The target is a bacterial IS110 family transposase.

Target sequence: MPMLAEQVDAVIGCDTHRDSHALEMTAPNGVPISQLEIRNDQHGFAEAVSWIAEHAPGPRFVVGLEGTRSYGVGLTRVLLAAGLMVVEVERPRRPARRRGKT

Starting binder sequence: GEELEELVASLFPEAREELIEFVDGKSREVRRRAFKLYIRAFMAAAKAAERGESEEEIRRLAEEAFRRILEEFSRQ

The two are predicted to dock like this:
Amino acid sequence: MPMLAEQVDAVIGCDTHRDSHALEMTAPNGVPISQLEIRNDQHGFAEAVSWIAEHAPGPRFVVGLEGTRSYGVGLTRVLLAAGLMVVEVERPRRPARRRGKT
Amino acid sequence: GEELEELVASLFPEAREELIEFVDGKSREVRRRAFKLYIRAFMAAAKAAERGESEEEIRRLAEEAFRRILEEFSRQ
Repeated sequence: MPMLAEQVDAVIGCDTHRDSHALEMTAPNGVPISQLEIRNDQHGFAEAVSWIAEHAPGPRFVVGLEGTRSYGVGLTRVLLAAGLMVVEVERPRRPARRRGKT
Repeated sequence: GEELEELVASLFPEAREELIEFVDGKSREVRRRAFKLYIRAFMAAAKAAERGESEEEIRRLAEEAFRRILEEFSRQ
């Protein structure tokens, strides 16, 4: 079963912020395909989907997205609705966590 | 609203899995073209849902688009 990253058509990374998101599409061999900055609103989400349609080399890819439940929640919902695979990416943090918070 | 968004979200994930299996092993050009048509179908359905069009219309848009994709690439 070929489940290697090299079996994908592209990888999309998304750096999310309160008012905007930065997307980068990269071929499996690491070559950049395209970049896009969008607003964090429905206009921006439509731009992202259109951009994917225009530039994606094929249907097998994953979107690595920060803050799928915070700043990136709106974009995440649209991408999942399109049937795209979204993987939540957490910024690296120190191993120490607060366990007592509720 | 959310009901129509849920409808779109129910139609396209299954279709994407079918698309991937269908184009598996085909040329890069076929995979690219099929995926572009798939995304355009999603955009049309999402716009219809955003405008509050009926559930029946949204299903029809999606079904017609997927049928066309399968027909276009069945010859490959």

Every structure and outcome here comes from computational prediction, and no binding was measured.

Is a binder carrying Phe35His and Phe42Gln a predicted upgrade over the starting design? No, it's a large downgrade, and the mutant cannot be placed reliably on the target. Both positions lie in the binder's second helix. Phe35 had nestled among target Ile52, Ala56, Gly58, Pro59, Phe61 and Leu84, while Phe42 lay against target Val49, Ala81 and Ala82. These largely nonpolar surfaces probably offer polar side chains little in return for shedding water, though neither swap is tested alone.

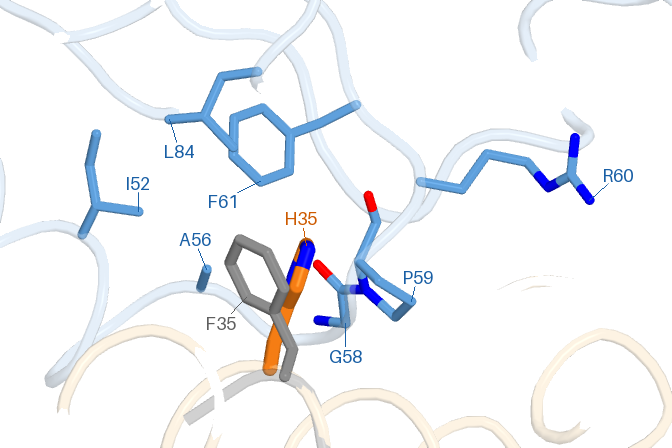
Phe35His, overlaid on the earlier pose near target Ile52, Pro59, Phe61 and Leu84, with the old side chain gray, the new one orange and the target blue. Each close-up shows one of several predicted models, with close polar atoms joined by dashes; the discussion ignores those that don't recur across predictions.

Is the interaction likely to be reinforced by Phe35Arg and Met43Asp? No, it is likely undermined severely, with no dependable bound arrangement. Met43, also in the second helix, had rested on target Val49 and Ser50. Both swaps put a charge where a hydrophobic side chain met the target, and burying charges is usually costly.

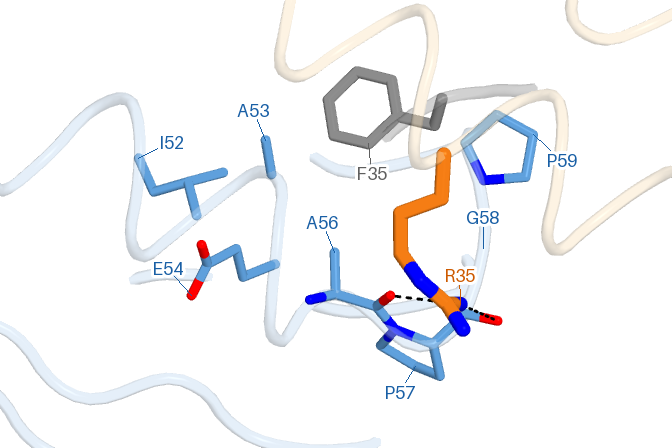
Phe35Arg beside target Ile52, Ala56, Gly58 and Pro59.

What do Arg16Phe and Met43Leu do to predicted affinity? They raise it greatly, and this mutant becomes the best design so far. In the binder's first helix, Arg16 had hydrogen-bonded to the backbone of target Pro59, Phe61 and Gly83. Phe16 gives up those bonds and lies against target Pro59, Gly83 and Leu84. Leu43 keeps the contact with target Val49 and trades Ser50 for Ala46. Nonpolar contact may be worth more on these target loops than arginine's bonds, but the swaps share the credit.

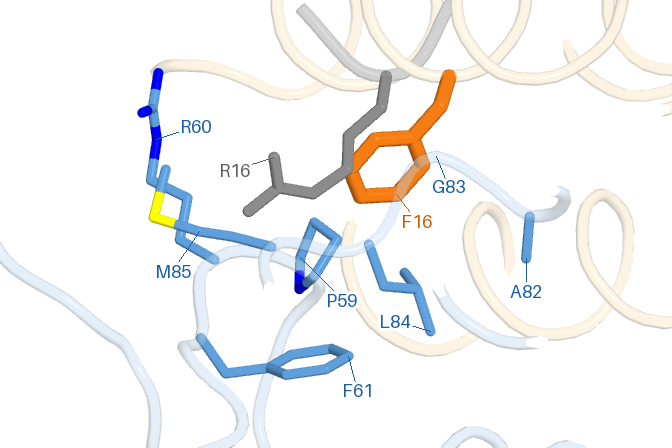
Arg16Phe among target Pro59, Phe61, Gly83 and Leu84.

Are Ile20Val and Ile39Leu a predicted upgrade over the best design so far? No, they're a sideways move and are not kept. In the first helix, the shorter Val20 still meets target Pro59 but loses Arg60. In the second, Leu39 adds target Ile52 to the Val49 and Ala53 that isoleucine touched. The gain and loss may cancel, or both may simply be minor.

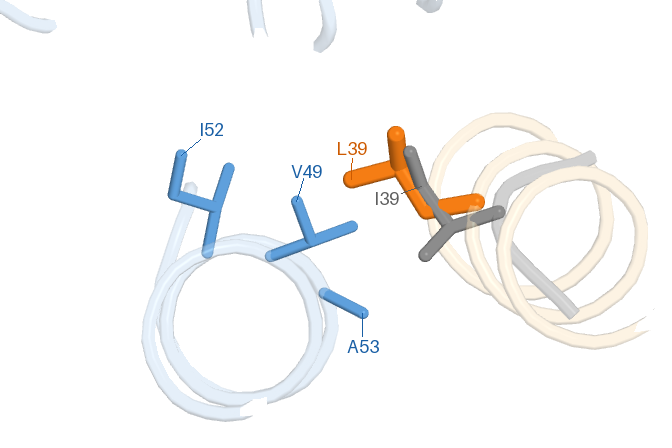
Ile39Leu against target Val49, Ile52 and Ala53.

Are Pro13Glu and Ile39Phe likely to strengthen the interaction? No, they likely weaken it drastically, leaving the binder's placement uncertain. Pro13, in the first helix, had touched target Ala81 and Gly83, and Ile39 had sat against the target helix bearing Val49 and Ala53. Glutamate could be repelled by nearby backbone oxygens, or phenylalanine could be too bulky between the helices.

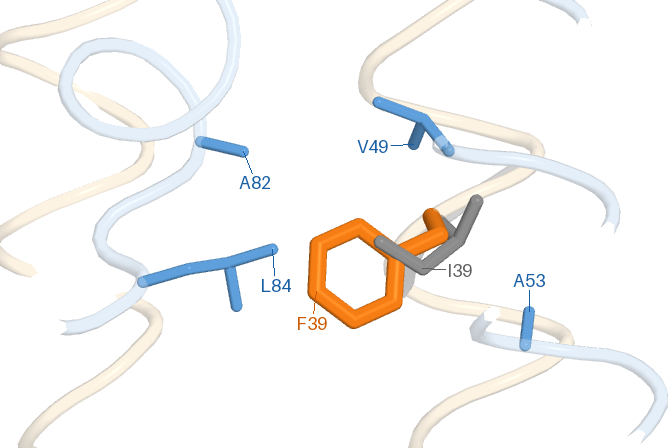
Ile39Phe, overlaid on the earlier pose, with target Val49, Ala53, Ala82 and Leu84.

How does predicted affinity respond to Phe16Leu and Arg68Lys? It falls, so the mutant is set aside. Leu16 retains target Gly83 but no longer reaches Pro59 or Leu84. Position 68, in the binder's third helix, makes no lasting contact with the target as either residue. That points to position 16, where being hydrophobic seems insufficient without the reach of a ring.

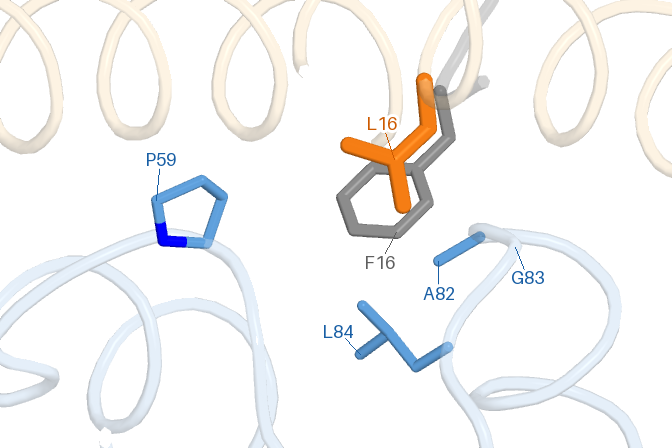
Phe16Leu near target Pro59, Gly83 and Leu84.

Do Ala9Val, Ile20Asn, Phe42Tyr and Leu43Met add up to a predicted upgrade? No, they're a steep downgrade, and no trustworthy complex emerges. Ala9, in the first helix, had touched target Ala81, and Ile20 had met target Pro59 and Arg60. Phe42 had covered target Val49, Val78, Ala81 and Ala82, with Leu43 alongside on target Ala46 and Val49. Methionine was tolerated in the starting design, so added bulk or polarity at the other positions seems the likelier trouble.

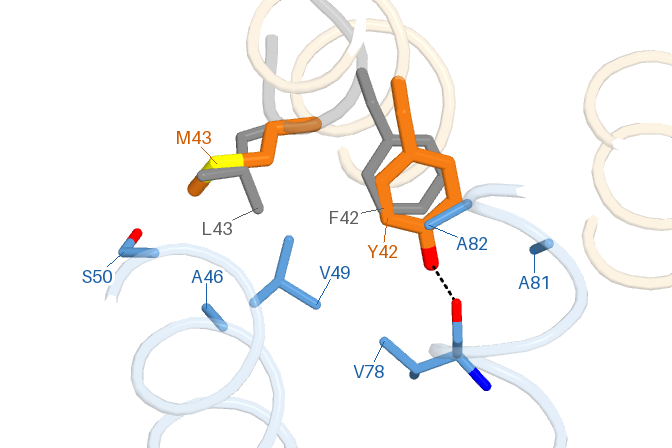
Phe42Tyr and Leu43Met facing target Ala46, Val49, Val78, Ala81 and Ala82.

Are Arg32Trp and Tyr38Lys likely to reinforce the interaction? No, they likely undermine it badly, and the model cannot settle on how the proteins meet. Both sit in the second helix. Arg32 had leaned on target Pro57 and hydrogen-bonded to the backbone of target Glu54, while Tyr38 bonded to the backbone of target Ala82. Tryptophan lacks arginine's flexibility, and lysine puts a charge in place of a ring. Either could be responsible.

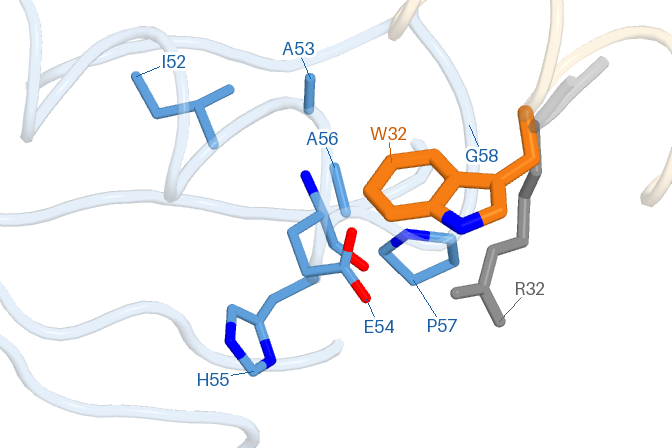
Arg32Trp, overlaid on the earlier pose, near target Glu54, Ala56 and Pro57.

What happens to predicted affinity with Val23Asn, Arg32Asn, Tyr38Gln and Ile39Leu? It drops sharply, and the bound position is again unresolved. Val23, in the first helix, had only grazed target Pro59, and Leu39 was tolerated earlier. Suspicion therefore falls mainly on positions 32 and 38, where smaller amides may fail to span the gaps to target Glu54, Pro57 and Ala82.

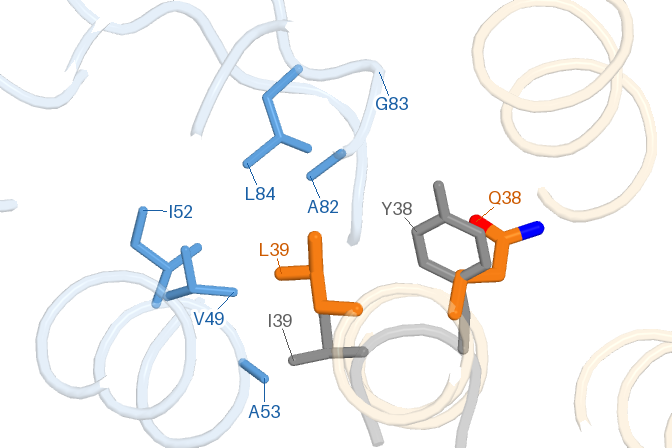
Ile39Leu and Tyr38Gln, overlaid on the earlier pose, with target Val49, Ile52, Ala53 and Ala82.

Is the pairing of Pro13Gln and Ile39Leu a predicted upgrade? Yes, it's an upgrade, and this mutant is now the best design so far. Gln13 exchanges proline's contacts with target Ala81 and Gly83 for a hydrogen bond to the backbone of target Leu80. Leu39 again reaches target Ile52, and binder Arg40 forms a salt bridge with target Glu54. Leu39 brought no net gain alongside Val20, so Gln13 may matter, perhaps partly because glutamine suits a helix better than proline does.

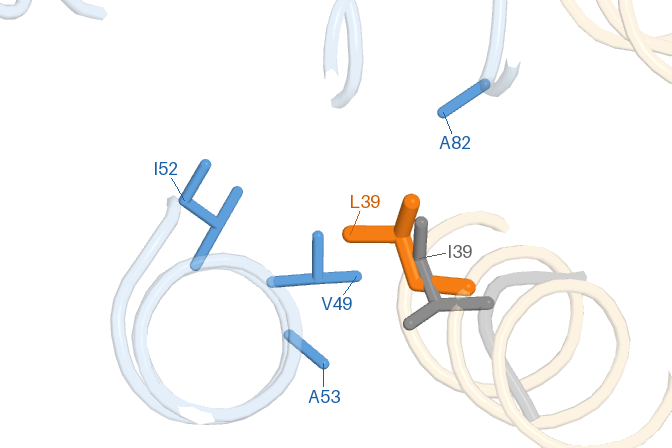
Ile39Leu with target Val49, Ile52, Ala53 and Ala82.

Is the interaction likely to be bolstered by Lys36Tyr and Leu39Thr? No, it is likely much weakened, with no convincing fit to the target. Lys36, in the second helix, had touched target Ala53 and formed a salt bridge with target Glu54, which tyrosine cannot do. Threonine is smaller and more polar than leucine, and probably covers target Val49, Ile52 and Ala53 poorly.

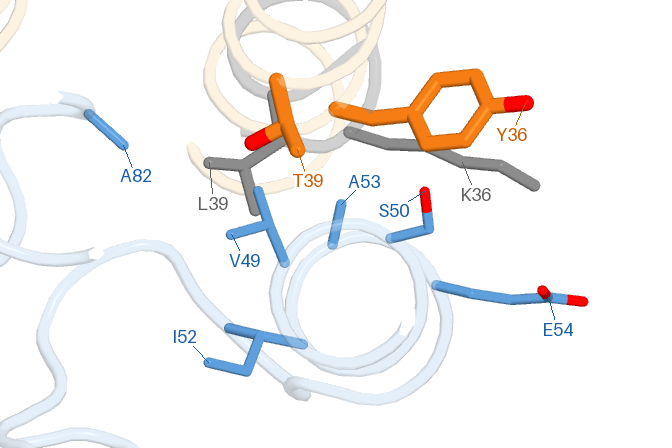
Leu39Thr and Lys36Tyr opposite target Val49, Ile52, Ala53 and Glu54.

Where do Glu2Pro, Phe16Asn, Phe35Tyr and Lys36Leu take predicted affinity? They lower it greatly. Position 2, at the start of the first helix, has no stable target contact before or after. Asn16 holds only target Gly83, and Tyr35 keeps only target Pro59 and Phe61. Leu36 still touches target Ala53 but cannot pair with Glu54, and binder Arg40 loses its salt bridge too. Nonpolar contact and charge pairing erode together, so no single swap can be blamed.

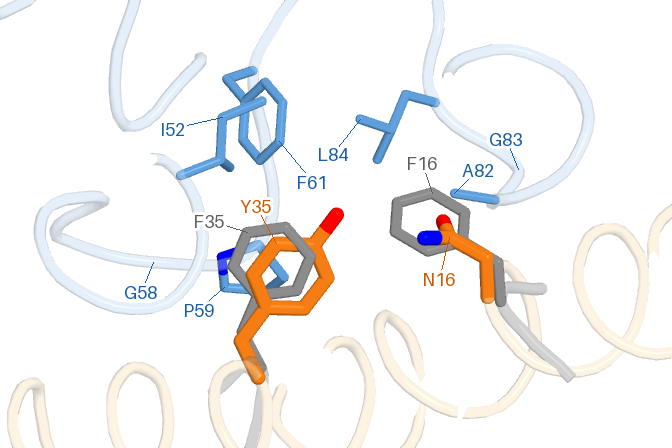
Phe35Tyr and Phe16Asn near target Pro59, Phe61, Gly83 and Leu84.

Are Glu5Arg and Val8Leu expected to improve on the best design so far? No, they're a sideways move and are left behind. Both lie early in the first helix. Glu5 had brushed target Arg77, and Arg5 now sets a positive charge near it. Position 8 only skims target Ala81 with either side chain. This edge of the interface seems forgiving, perhaps because water screens the repulsion.

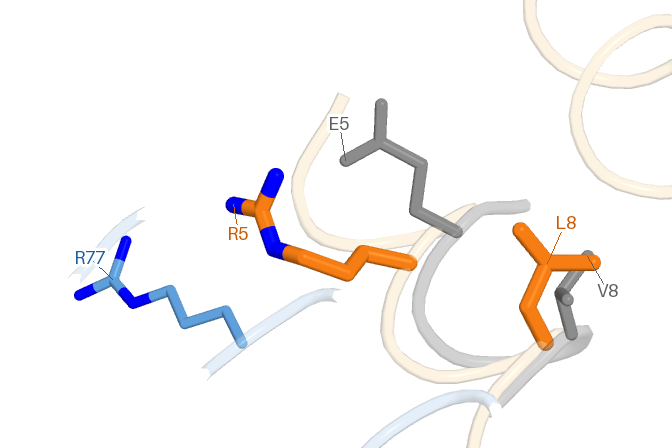
Glu5Arg and Val8Leu near target Arg77.

Is the interaction likely to gain from Arg31Lys and Tyr38Phe? No, it is likely left as is, and neither swap is adopted. In the second helix, Lys31 preserves arginine's salt bridge with target Asp9. Phe38 loses the hydrogen bond to target Ala82 and makes only faint contact there. That bond appears dispensable, so the earlier losses involving position 38 may reflect the missing ring or the accompanying swaps.

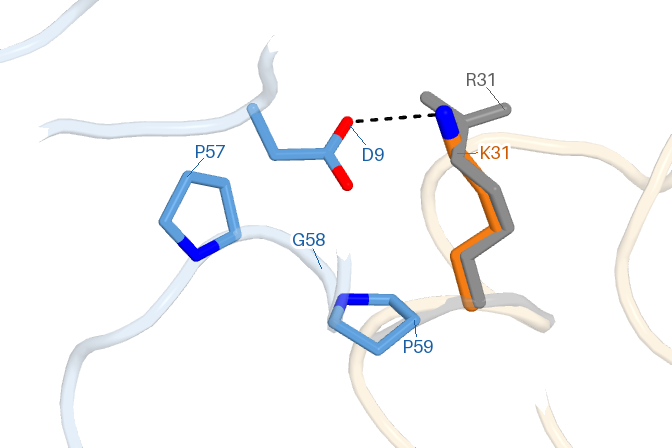
Arg31Lys with target Asp9, Pro57 and Pro59.

What do Gln13Met and Arg40Gln do to predicted affinity? They leave it about unchanged, so the best design so far stands. Met13 gives up the bond to target Leu80 and lightly touches target Leu80, Ala81 and Gly83. Gln40, in the second helix, loses the salt bridge with target Glu54 and finds no lasting partner. Neither polar link looks essential, which cautions against crediting the earlier gain to Gln13's hydrogen bond.

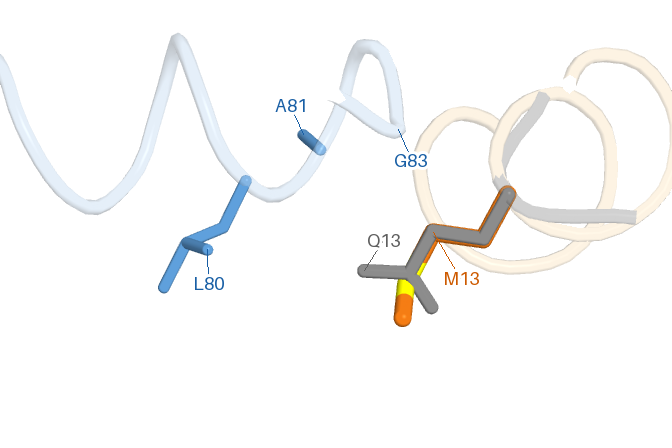
Gln13Met beside target Leu80, Ala81 and Gly83.

Do Phe35Tyr and Glu50Ser make a predicted upgrade? No, they make a large downgrade. Binder Glu50, in the second helix, had only glanced off target Gln42, and serine loses that contact. Tyr35 keeps most of phenylalanine's neighbors, but both it and binder Phe16 lose target Leu84. The contact changes are modest for so large a fall, yet every mutant replacing Phe35 has fared much worse, suggesting that this hydrophobic site resists even an added hydroxyl.

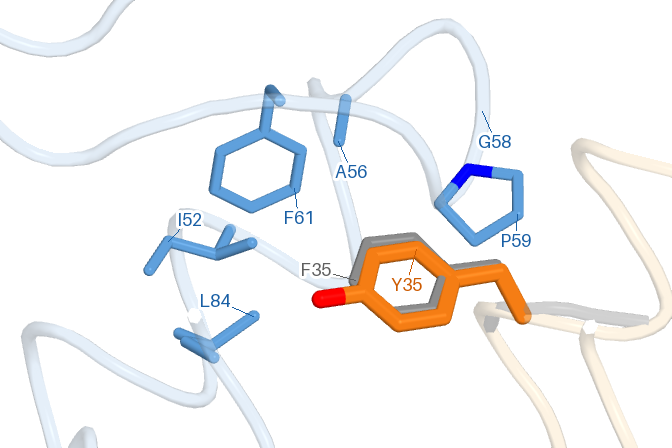
Phe35Tyr among target Ile52, Ala56, Gly58, Pro59, Phe61 and Leu84.

Is the interaction likely to be reinforced by Ala15Met, Arg28Pro, Arg40Tyr and Ser74Ala? Yes, it is likely reinforced, and all these swaps are kept. Tyr40 replaces the salt bridge to target Glu54 with a hydrogen bond and lays its ring against target Ala53 and Glu54. Position 28, in the second helix, grazes target Pro57 before and after. Positions 15, in the first helix, and 74, in a loop, make no sustained target contact. Tyr40 offers the most visible explanation, though the others could help by steadying the binder's fold.

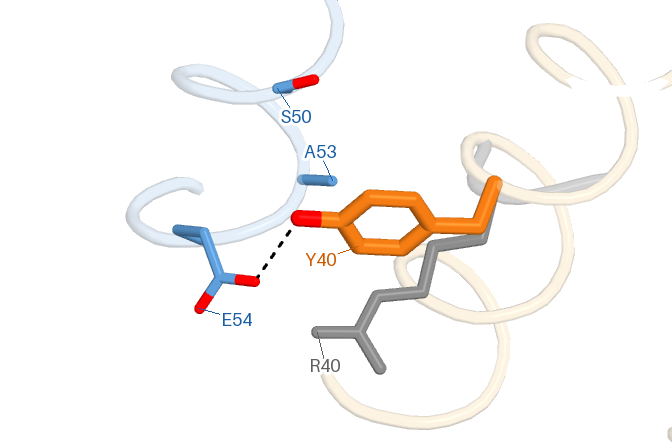
Arg40Tyr next to target Ser50, Ala53 and Glu54.

This mutant is the best design overall, with a confidently modelled interface and far better predicted binding than the start. It carries Pro13Gln, Ala15Met, Arg16Phe, Arg28Pro, Ile39Leu, Arg40Tyr, Met43Leu and Ser74Ala.

Final binder sequence: GEELEELVASLFQEMFEELIEFVDGKSPEVRRRAFKLYLYAFLAAAKAAERGESEEEIRRLAEEAFRRILEEFARQ

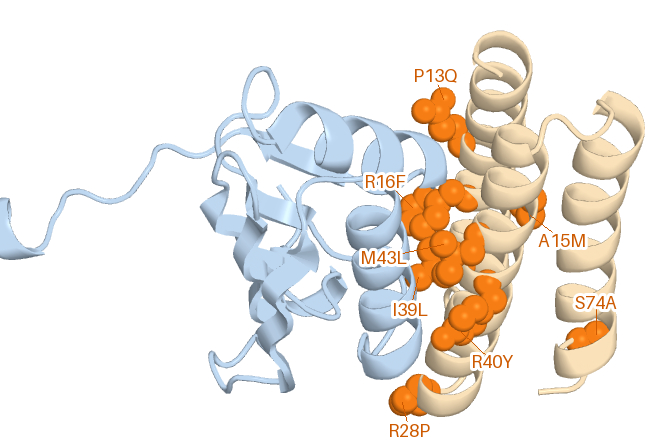
The whole final complex, with the target pale blue, the binder pale orange and side chains that differ from the start shown as orange spheres.

The predictions favor a hydrophobic center on the binder's first two helices, bearing in mind that swaps were always tested in groups. Binder positions 16 and 35 do best as phenylalanine, meeting the target around Pro59 and Leu84. Binder Leu39, Phe42 and Leu43 cover target Val49 and the nearby helical surface, with isoleucine also workable at 39. Binder Ala9 and Ile20 add nonpolar contact with target Ala81 and Pro59, respectively.

Around that center, the predictions favor a positive charge at binder position 31 for target Asp9, binder Lys36 and Tyr40 for target Glu54, and an aromatic ring at binder position 38. Binder Arg32 is worth retaining, while position 13 accepts glutamine or methionine and positions 5 and 8 look permissive. What they disfavor is charged or polar side chains in the hydrophobic center, including tyrosine at 35, along with a smaller residue at 16 and, more tentatively, a bulky ring at 39.